Antibody variants against a DUF6150 family protein

We begin with an antibody Fv modelled against a DUF6150 family protein from Flavobacterium. Every structure and binding outcome here is computed, and none is measured.

Target: MKKILFTTCFLISFCGYSQEYHIDNTNINSFKVYEVNAPEQADVFVFFVKNKGQINKKYCWFIGKRTATSSPIRYVYFPQQADLKIYRVKIKEQAGYKKGG

Starting design: VH: EVTLKESGPALVKPTQTLTLTCTFSGFSLSTDNSGVGWIRQPPGKALEWLANIYFKDFKFYNPSLKNRLTISKDTSKNQVVLTMTNMDPVDTATYYCARIGEGRLGVWGQGTMVTVSS VL: DIQMTQSPSSLSASVGDRVTITCLASEDIYDQFAWYQQKPGKAPKLLIYAADNLQSGVPSRFSGSGSGTDYTLTISSLQPEDFATYYCQQSKDSIWTFGGGTKVEIK

Predicted structure:
């Protein structure tokens, strides 16, 4: 339930909000991600951009220093702890693809 | 105290399937911070990661060996099983299991030497 | 896959020397990084985790440093018992990789 609401907030809020994050490994409220090496094991495909000005669609993520508009994120050590399992893509057009739902 | 021990055959013929069992104590695969990994080391060579299995049955494999490896667990017996198909002499190595901590392999078994030869 | 390039592959040093071993990751691994020591005929032993945290029971002459893609293990004053092979390892994604190892010989 909490994970669904959090994921829905990210999906729903893209239209007006950045896909901008900062690493915060100490914040219990940080969005928890686990990076997988295969698309079939991921919840969604993510394309990482080099600066926040390159964010132009959902799941085009920028991870940088903390700013007023960035949200806390952390890479968790155990996949069972993750809110989202992501697969990193090298083609921006693939950002947002989902495996099975 | 956490311990792990590998068991399985010392000698396997080419093309056969290797099955290794890791029996562990002092922890269980029933918490959100638990997992077991397998690593091998050919004689005189570097460590090579093989597979990880976690609580809730998340499984990940070395991509170069993905089609040959299967990892499973029996939580009630504190066991993890690694199966590797189509063995070849280049797979001769010491095979280790280890407890997964936060991004690390904190406790290792003693290892078991597996020789693949005719 | 994240490649780990470990250097040097071997080195010789005298007791008391400061020794450094480096690992370069092919991309930022956000300190999800560990160092292991392996003596001949033994299983590897964890030394450093999360780039710079000393594992319990490991002598304080061992330290880890670095960030991003560049990581270093330092032995501040080499002892005879430090003769071993050292491995780095990344855990940033679901596929873990080790470096090629550094054999430290005491001369």
């Amino acid at each position: 339930m909490k994970k669904i609401l959090f994921t829905t907030c990210f999906l729903i809020s893209f239209c007006g909000y950045s896909q901008e994050y900062h690493i915060d490994n100490t914040n219990i409220n940080s969005f928890k991600v686990y990076e997988v090496n295969a698309p079939e094991q991921a919840d969604v495909f993510v394309f990482f951009v080099k600066n926040k000005g390159q964010i132009n669609k959902k799941y085009c993520w920028f991870i940088g220093k903390r700013t007023a508009t960035s949200s806390p994120i952390r890479y968790v050590y155990f996949p069972q702890q993750a809110d989202l399992k992501i697969y990193r893509v090298k083609i921006k057009e693939q950002a947002g693809y989902k495996k099975g739902g | 105290e956490v311990t792990l021990k590998e068991s399985g055959p010392a000698l396997v013929k080419p093309t056969q399937t290797l099955t290794l069992t890791c029996t562990f104590s002092g922890f269980s695969l029933s918490t959100d911070n638990s997992g077991v990994g397998w690593i091998r080391q050919p004689p005189g060579k570097a460590l090579e990661w093989l597979a990880n299995i976690y609580f809730k049955d998340f499984k990940f494999y070395n991509p170069s060996l993905k089609n040959r490896l299967t990892i499973s667990k029996d939580t009630s017996k504190n066991q993890v099983v690694l199966t590797m198909t189509n063995m070849d002499p280049v797979d001769t190595a010491t095979y280790y299991c280890a407890r997964i901590g936060e991004g690390r392999l904190g406790v290792w078994g003693q290892g078991t030497m597996v020789t693949v030869s005719s | 896959d994240i490649q780990m390039t470990q250097s040097p592959s071997s080195l010789s040093a005298s007791v008391g020397d400061r020794v450094t071993i480096t690992c370069l990751a092919s991309e930022d691994i956000y300190d999800q990084f560990a160092w292991y020591q392996q003596k001949p005929g033994k299983a590897p032993k964890l030394l450093i985790y999360a780039a710079d945290n000393l594992q319990s029971g490991v002598p304080s002459r061992f330290s880890g440093s670095g960030s991003g893609t560049d990581y270093t293990l330092t032995i501040s004053s080499l002892q005879p018992e430090d003769f071993a092979t050292y491995y780095c390892q990344q855990s940033k994604d679901s596929i873990w990789t080790f470096g090629g190892g550094t054999k430290v010989e005491i001369k």

Numbering runs sequentially along each chain. The heavy-chain loops gather around target Y77, F78, P79 and Q80, while light-chain CDR-L3 lies along target Y34 to N37.

Q: Heavy-chain D32 makes backbone hydrogen bonds to target Q80 and Q81, and heavy-chain F58 rests on target P79, Q80 and K85. Do D32S and F58H together push predicted affinity up or down?

A: Far down. No reliable pose emerges. Losing the phenyl ring's packing may matter, but the two changes cannot be separated.

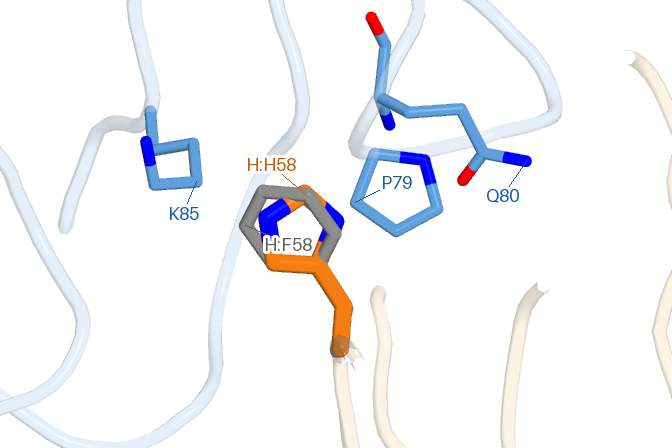
Heavy-chain F58H overlaid on the earlier pose by target P79, Q80 and K85, with the old side chain gray, the new orange and the target blue. These views use one predicted model apiece and draw its polar contacts as dashes; the text goes by what most predictions agree on, which may be fewer bonds.

Q: Heavy-chain N33 touches target F78, and heavy-chain S34 makes a backbone hydrogen bond to target Q80. With N33E and S34V, should we expect a stronger binder or a weaker one?

A: Neither; it fares about the same. Both new residues graze target F78. Heavy-chain D32 loses its hydrogen bonds, perhaps offset by new packing from heavy-chain F55 and light-chain Y30.

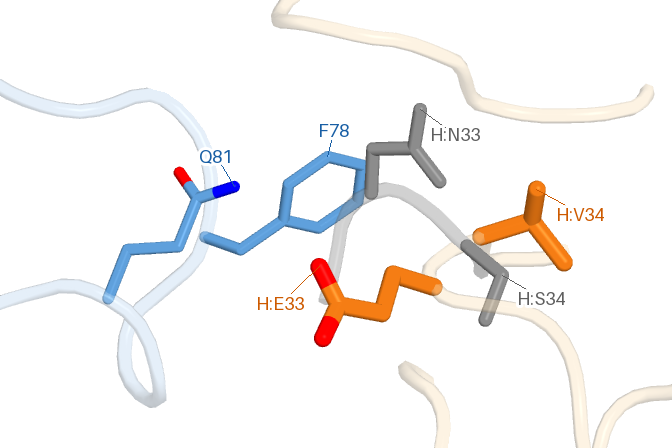
Heavy-chain N33E and S34V beside target F78 and Q81.

Q: Heavy-chain E102, in CDR-H3, lies against target Y77. Is E102Y predicted to bind more strongly?

A: No, far more weakly, without a dependable pose. There may be too little room for a second ring here.

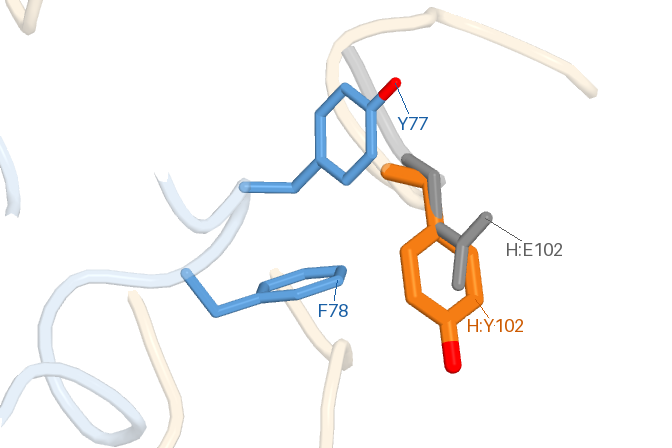
Heavy-chain E102Y overlaid on the earlier pose, with target Y77 and F78.

Q: Heavy-chain Y54 covers target F78 and P79, and heavy-chain G101 brushes that same F78. Will Y54N with G101D strengthen modelled binding?

A: No, it weakens greatly, and the placement becomes uncertain. Removing a ring or putting a charge beside this nonpolar patch could each be costly.

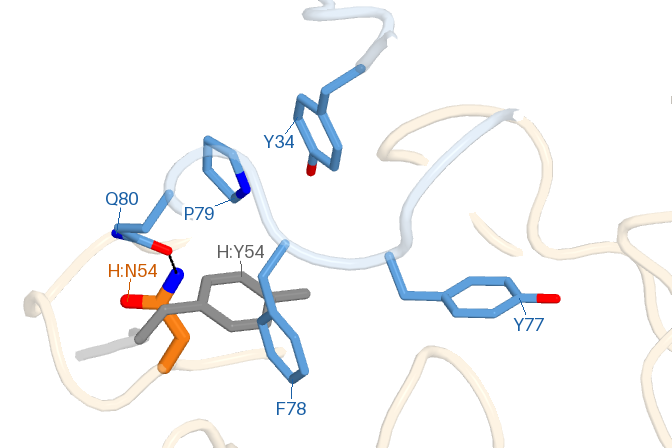
Heavy-chain Y54N among target Y34, Y77, F78, P79 and Q80.

Q: Heavy-chain F55, in CDR-H2, leans on target Q80. Would F55S compromise the predicted hold?

A: Yes, severely, leaving no trustworthy pose. That contact alone does not explain so large a loss.

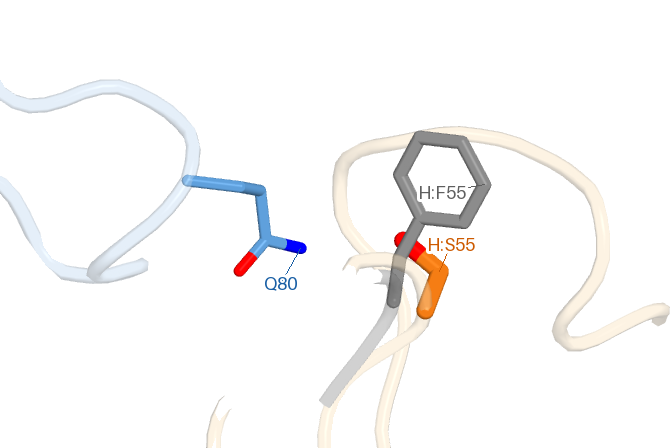
Heavy-chain F55S overlaid on the earlier pose, near target Q80.

Q: Light-chain K92 forms a salt bridge with target E35, close to target R88, while light-chain W96 makes no lasting contact. Do K92R and W96Y move computed affinity up or down?

A: Far down, with no convincing pose. Arginine's broader tip may fit poorly, or the tryptophan may support CDR-L3 from within.

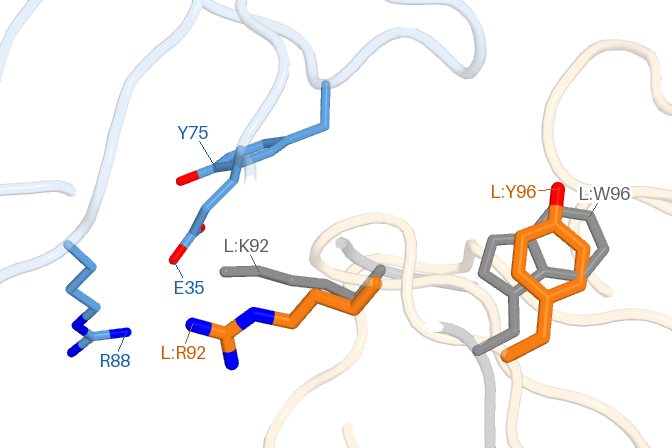
Light-chain K92R and W96Y with target E35, Y75 and R88.

Q: Light-chain I95, in CDR-L3, touches target N37. Which better describes I95S in the prediction, stronger or weaker?

A: Stronger, and this becomes the best design so far. Serine keeps the contact, and heavy-chain Y61 gains a backbone hydrogen bond to target N37. Light-chain Y30 reaches target I23, and light-chain Q32 bonds to the backbone of target Y75. A small polar residue probably lets both chains settle closer.

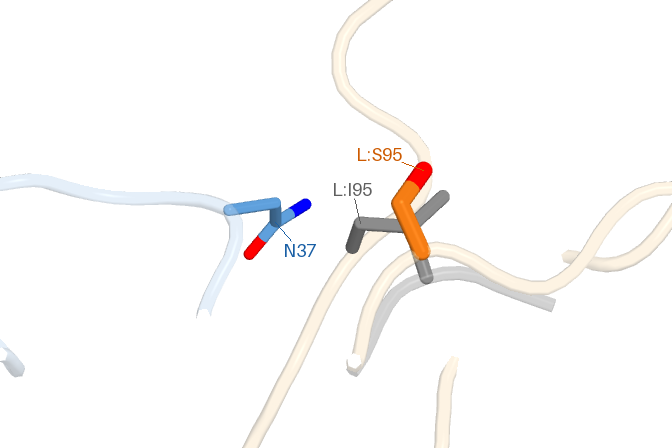
Light-chain I95S beside target N37.

Q: Heavy-chain F55 now only skims target Q80. Is the F55R variant expected to be a stronger binder?

A: No, it binds about as well, and we keep phenylalanine. Arginine also skims target Q80, perhaps too lightly to matter, while heavy-chain N33 loses its packing against target F78.

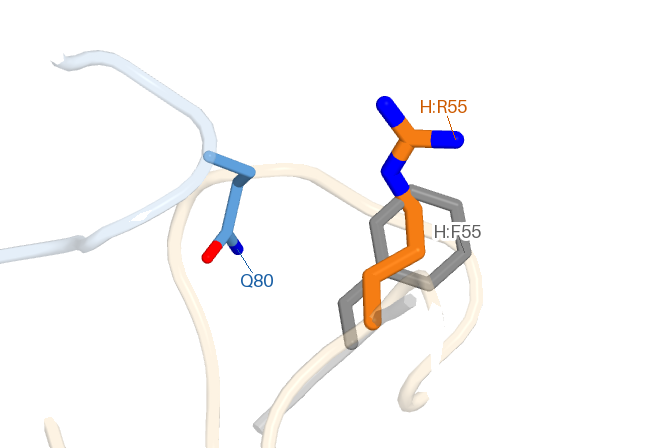
Heavy-chain F55R near target Q80.

Q: Heavy-chain N33 rests against target F78, and light-chain F33 has no persistent target contact. Will heavy-chain N33E with light-chain F33L engage the target more strongly?

A: Yes, the prediction improves, and both changes carry forward. The glutamate grazes target F78 and Q81, and the leucine stays off the interface. Heavy-chain D32 loses its hydrogen bonds, but heavy-chain F55 and E102 now meet target F78, and the F55 backbone bonds to target Q80. The loops seem to resettle, through either change or both.

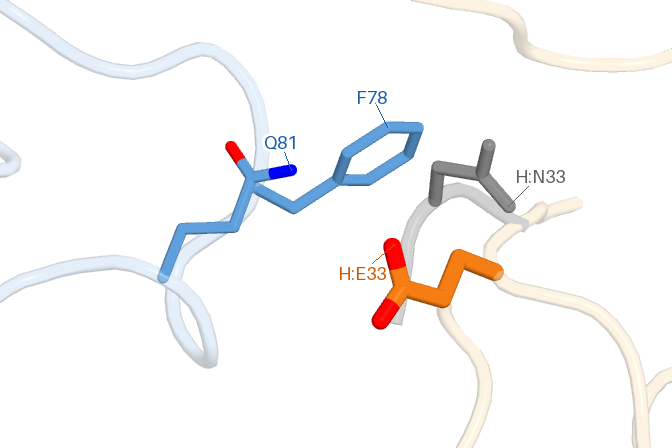
Heavy-chain N33E beside target F78 and Q81.

Q: Heavy-chain F55 now contacts target F78 and Q80, and heavy-chain E102 spans target Y77 and F78. Would F55W with E102R compromise the modelled hold?

A: Yes, badly, and no reliable placement remains. Both residues grow and one reverses charge, so crowding or electrostatics could be responsible.

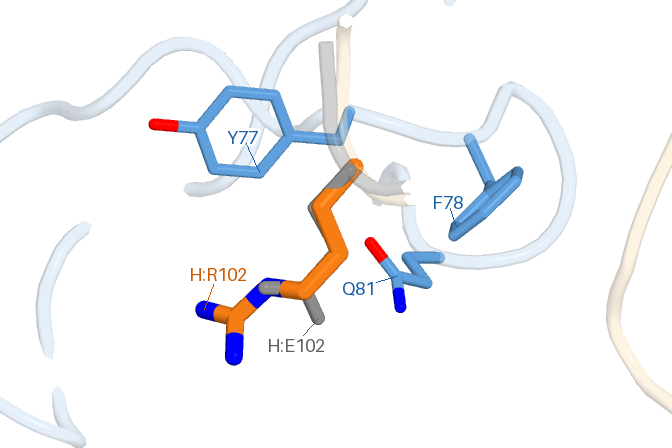
Heavy-chain E102R overlaid on the earlier pose, with target Y77, F78 and Q81.

Q: Heavy-chain G101 just reaches target F78. Does G101P push predicted affinity up or down?

A: Down. Proline touches just as lightly, and although heavy-chain E33 gains packing on target F78, heavy-chain F55 loses its bond to target Q80. Proline may restrict a backbone shape that glycine allows.

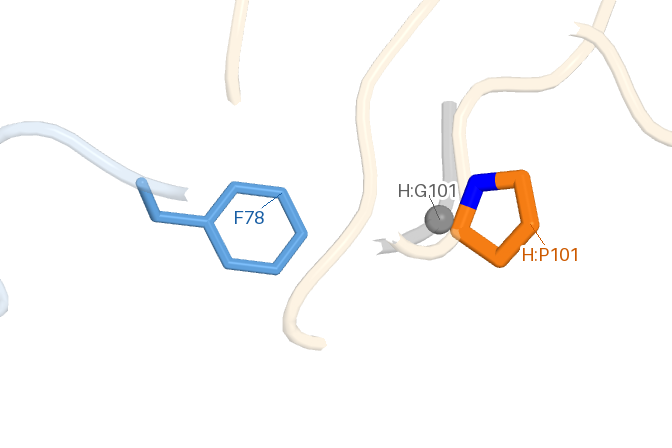
Heavy-chain G101P near target F78.

Q: Heavy-chain F55 sits on target F78 and Q80, while light-chain S94 lies against target Y34 and V36 and hydrogen bonds to target E35 and N37. Should F55Y with S94L give a stronger binder or a weaker one?

A: A far weaker one is predicted, with its pose unresolved. Leucine adds bulk and lacks serine's hydroxyl, a plausible cause, though the tyrosine may contribute.

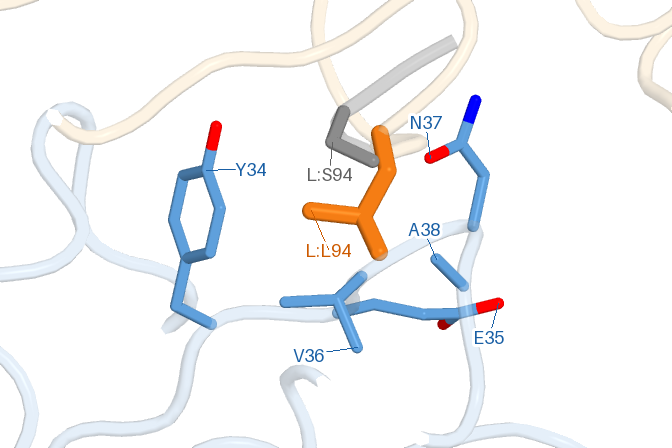
Light-chain S94L overlaid on the earlier pose, along target Y34 to A38.

Q: Heavy-chain G103 brushes target Y77, and light-chain S95 touches target N37. Is G103N with S95Y a stronger binder in the model?

A: No, a far weaker one. The tyrosine contacts target N37 and adds a backbone hydrogen bond, while the asparagine finds no steady partner. The pose shifts, costing contacts from heavy-chain K56, Y61 and E102. Added bulk at either site may displace the antibody.

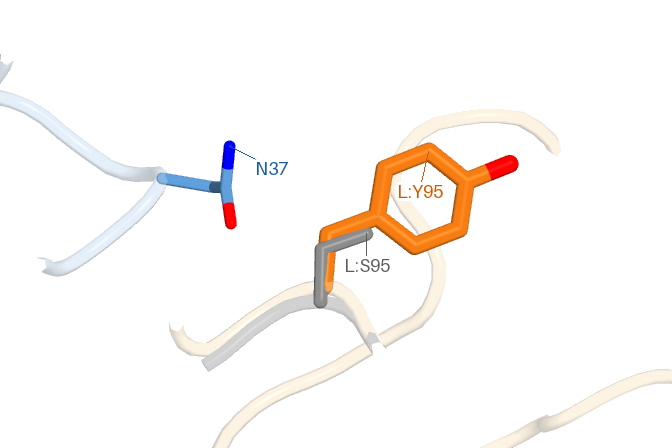
Light-chain S95Y beside target N37.

Q: Heavy-chain F55 contacts target F78 and Q80, and light-chain D93 lies against the similarly charged target E35. Will F55N with D93K strengthen predicted binding?

A: Yes, greatly, making this the best design so far. The asparagine only grazes target Q80, and the lysine rests on target E35 and N37. Relief of charge repulsion is a likely reason, although neither change is tested alone.

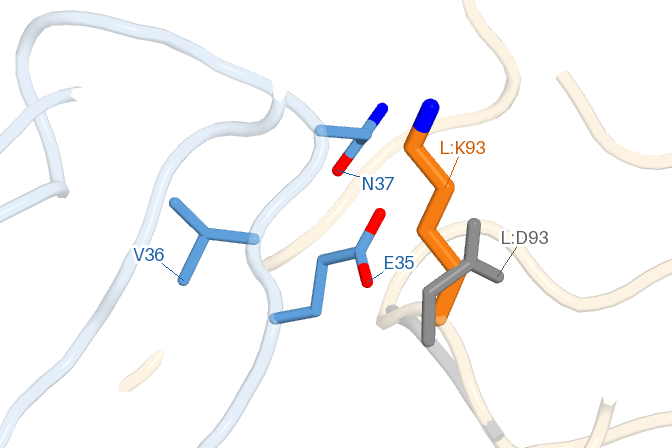
Light-chain D93K with target E35, V36 and N37.

Q: Light-chain A50, in CDR-L2, skims target Y77, and light-chain S95 meets target N37. Would A50V with S95K compromise the computed hold?

A: Yes, it loosens. Valine presses against target Y77, the new lysine's backbone bonds to target N37, and light-chain K93 gains a salt bridge with target E35. Yet heavy-chain Y61 loses its bond to target N37, again suggesting that light-chain 95 is best kept small.

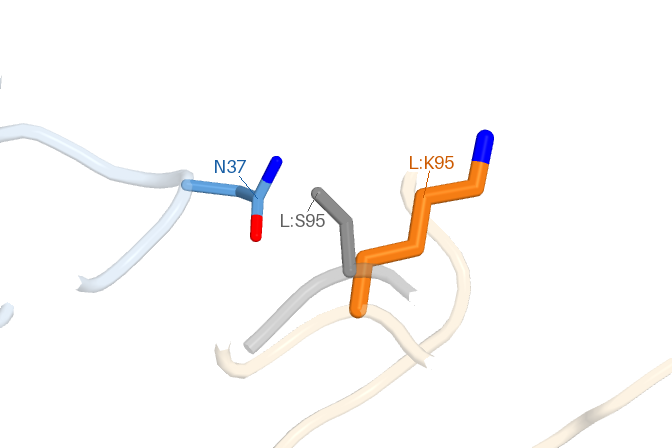
Light-chain S95K beside target N37.

Q: Light-chain K92 pairs with target E35 and lies on target Y75, near the positive target R88. Does K92Y send expected affinity up or down?

A: Far down. Tyrosine keeps the packing and hydrogen bonds to target E35, which now forms a salt bridge with light-chain K93. Heavy-chain Y61 and light-chain Y30 each lose contact with part of the target. A charge pair made from position 92 probably helps align the interface.

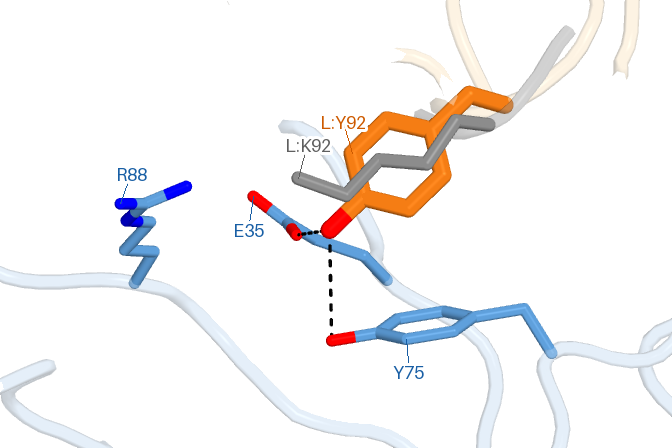
Light-chain K92Y among target E35, Y75 and R88.

Q: Heavy-chain G103 lightly touches target Y77. Is G103Q better described as a stronger or a weaker predicted binder?

A: A weaker one. Glutamine makes no lasting contact, though heavy-chain R104 reaches target Y77 and light-chain Q32 meets target Y75. These gains do not explain the loss; the loop may need glycine's flexibility.

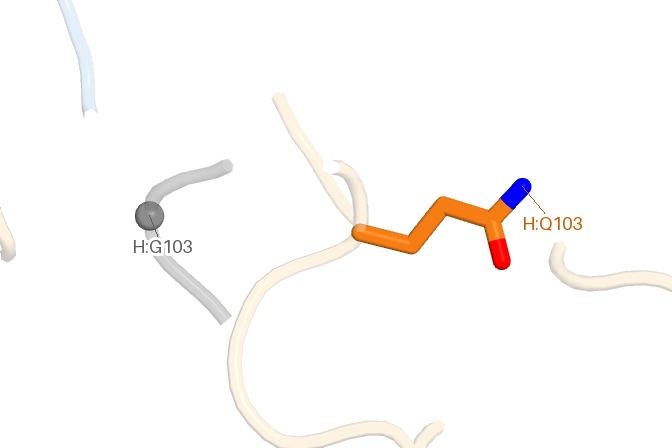
Heavy-chain G103Q, with the old binder overlaid on the new pose and no target residue close enough to draw.

Q: Heavy-chain Y54 covers target F78 and P79. Is the Y54F variant a stronger binder?

A: No, it is predicted to bind about as well, so tyrosine stays. Phenylalanine covers the same residues, suggesting that the ring matters more than the hydroxyl.

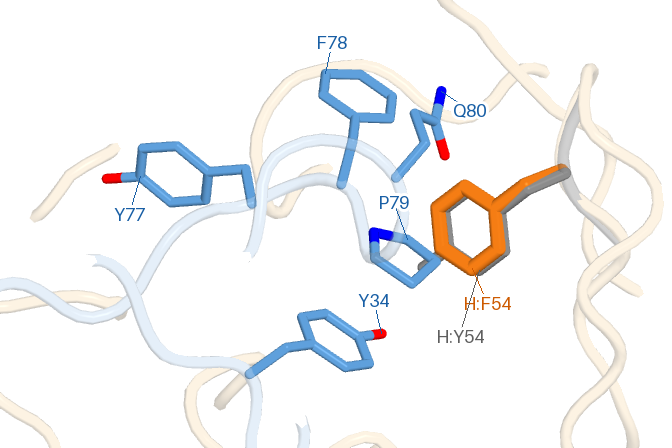
Heavy-chain Y54F among target Y34, Y77, F78, P79 and Q80.

The best design overall carries heavy-chain N33E and F55N with light-chain F33L, D93K and I95S. It has a confident pose and is predicted to bind far better than the start.

Final design: VH: EVTLKESGPALVKPTQTLTLTCTFSGFSLSTDESGVGWIRQPPGKALEWLANIYNKDFKFYNPSLKNRLTISKDTSKNQVVLTMTNMDPVDTATYYCARIGEGRLGVWGQGTMVTVSS VL: DIQMTQSPSSLSASVGDRVTITCLASEDIYDQLAWYQQKPGKAPKLLIYAADNLQSGVPSRFSGSGSGTDYTLTISSLQPEDFATYYCQQSKKSSWTFGGGTKVEIK

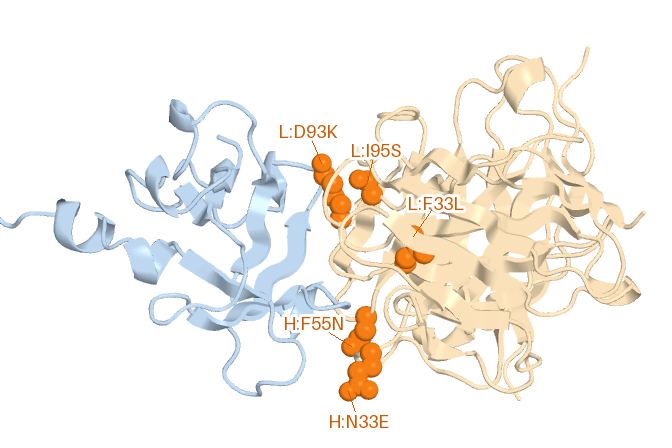
The final complex, with the target pale blue, the binder pale orange and side chains that differ from the start as orange spheres.

For this target, the predictions favor an aromatic ring at heavy-chain 54 over target F78 and P79, with heavy-chain F58 and F60 extending the packing toward target K85 and Y34. Along target Y34 to N37, they favor lysine at light-chain 92 to pair with target E35, probably lysine over aspartate at light-chain 93, and small polar serines at light-chain 94 and 95, which accompany hydrogen bonds from both chains to target N37.

They disfavor replacing the glycines at heavy-chain 101 and 103, enlarging heavy-chain E102, or neutralizing light-chain K92, and variants with bulk at light-chain 94 or 95 fare poorly. Heavy-chain 55 follows no simple rule: serine is costly in the starting design, while arginine and asparagine are accommodated in later ones.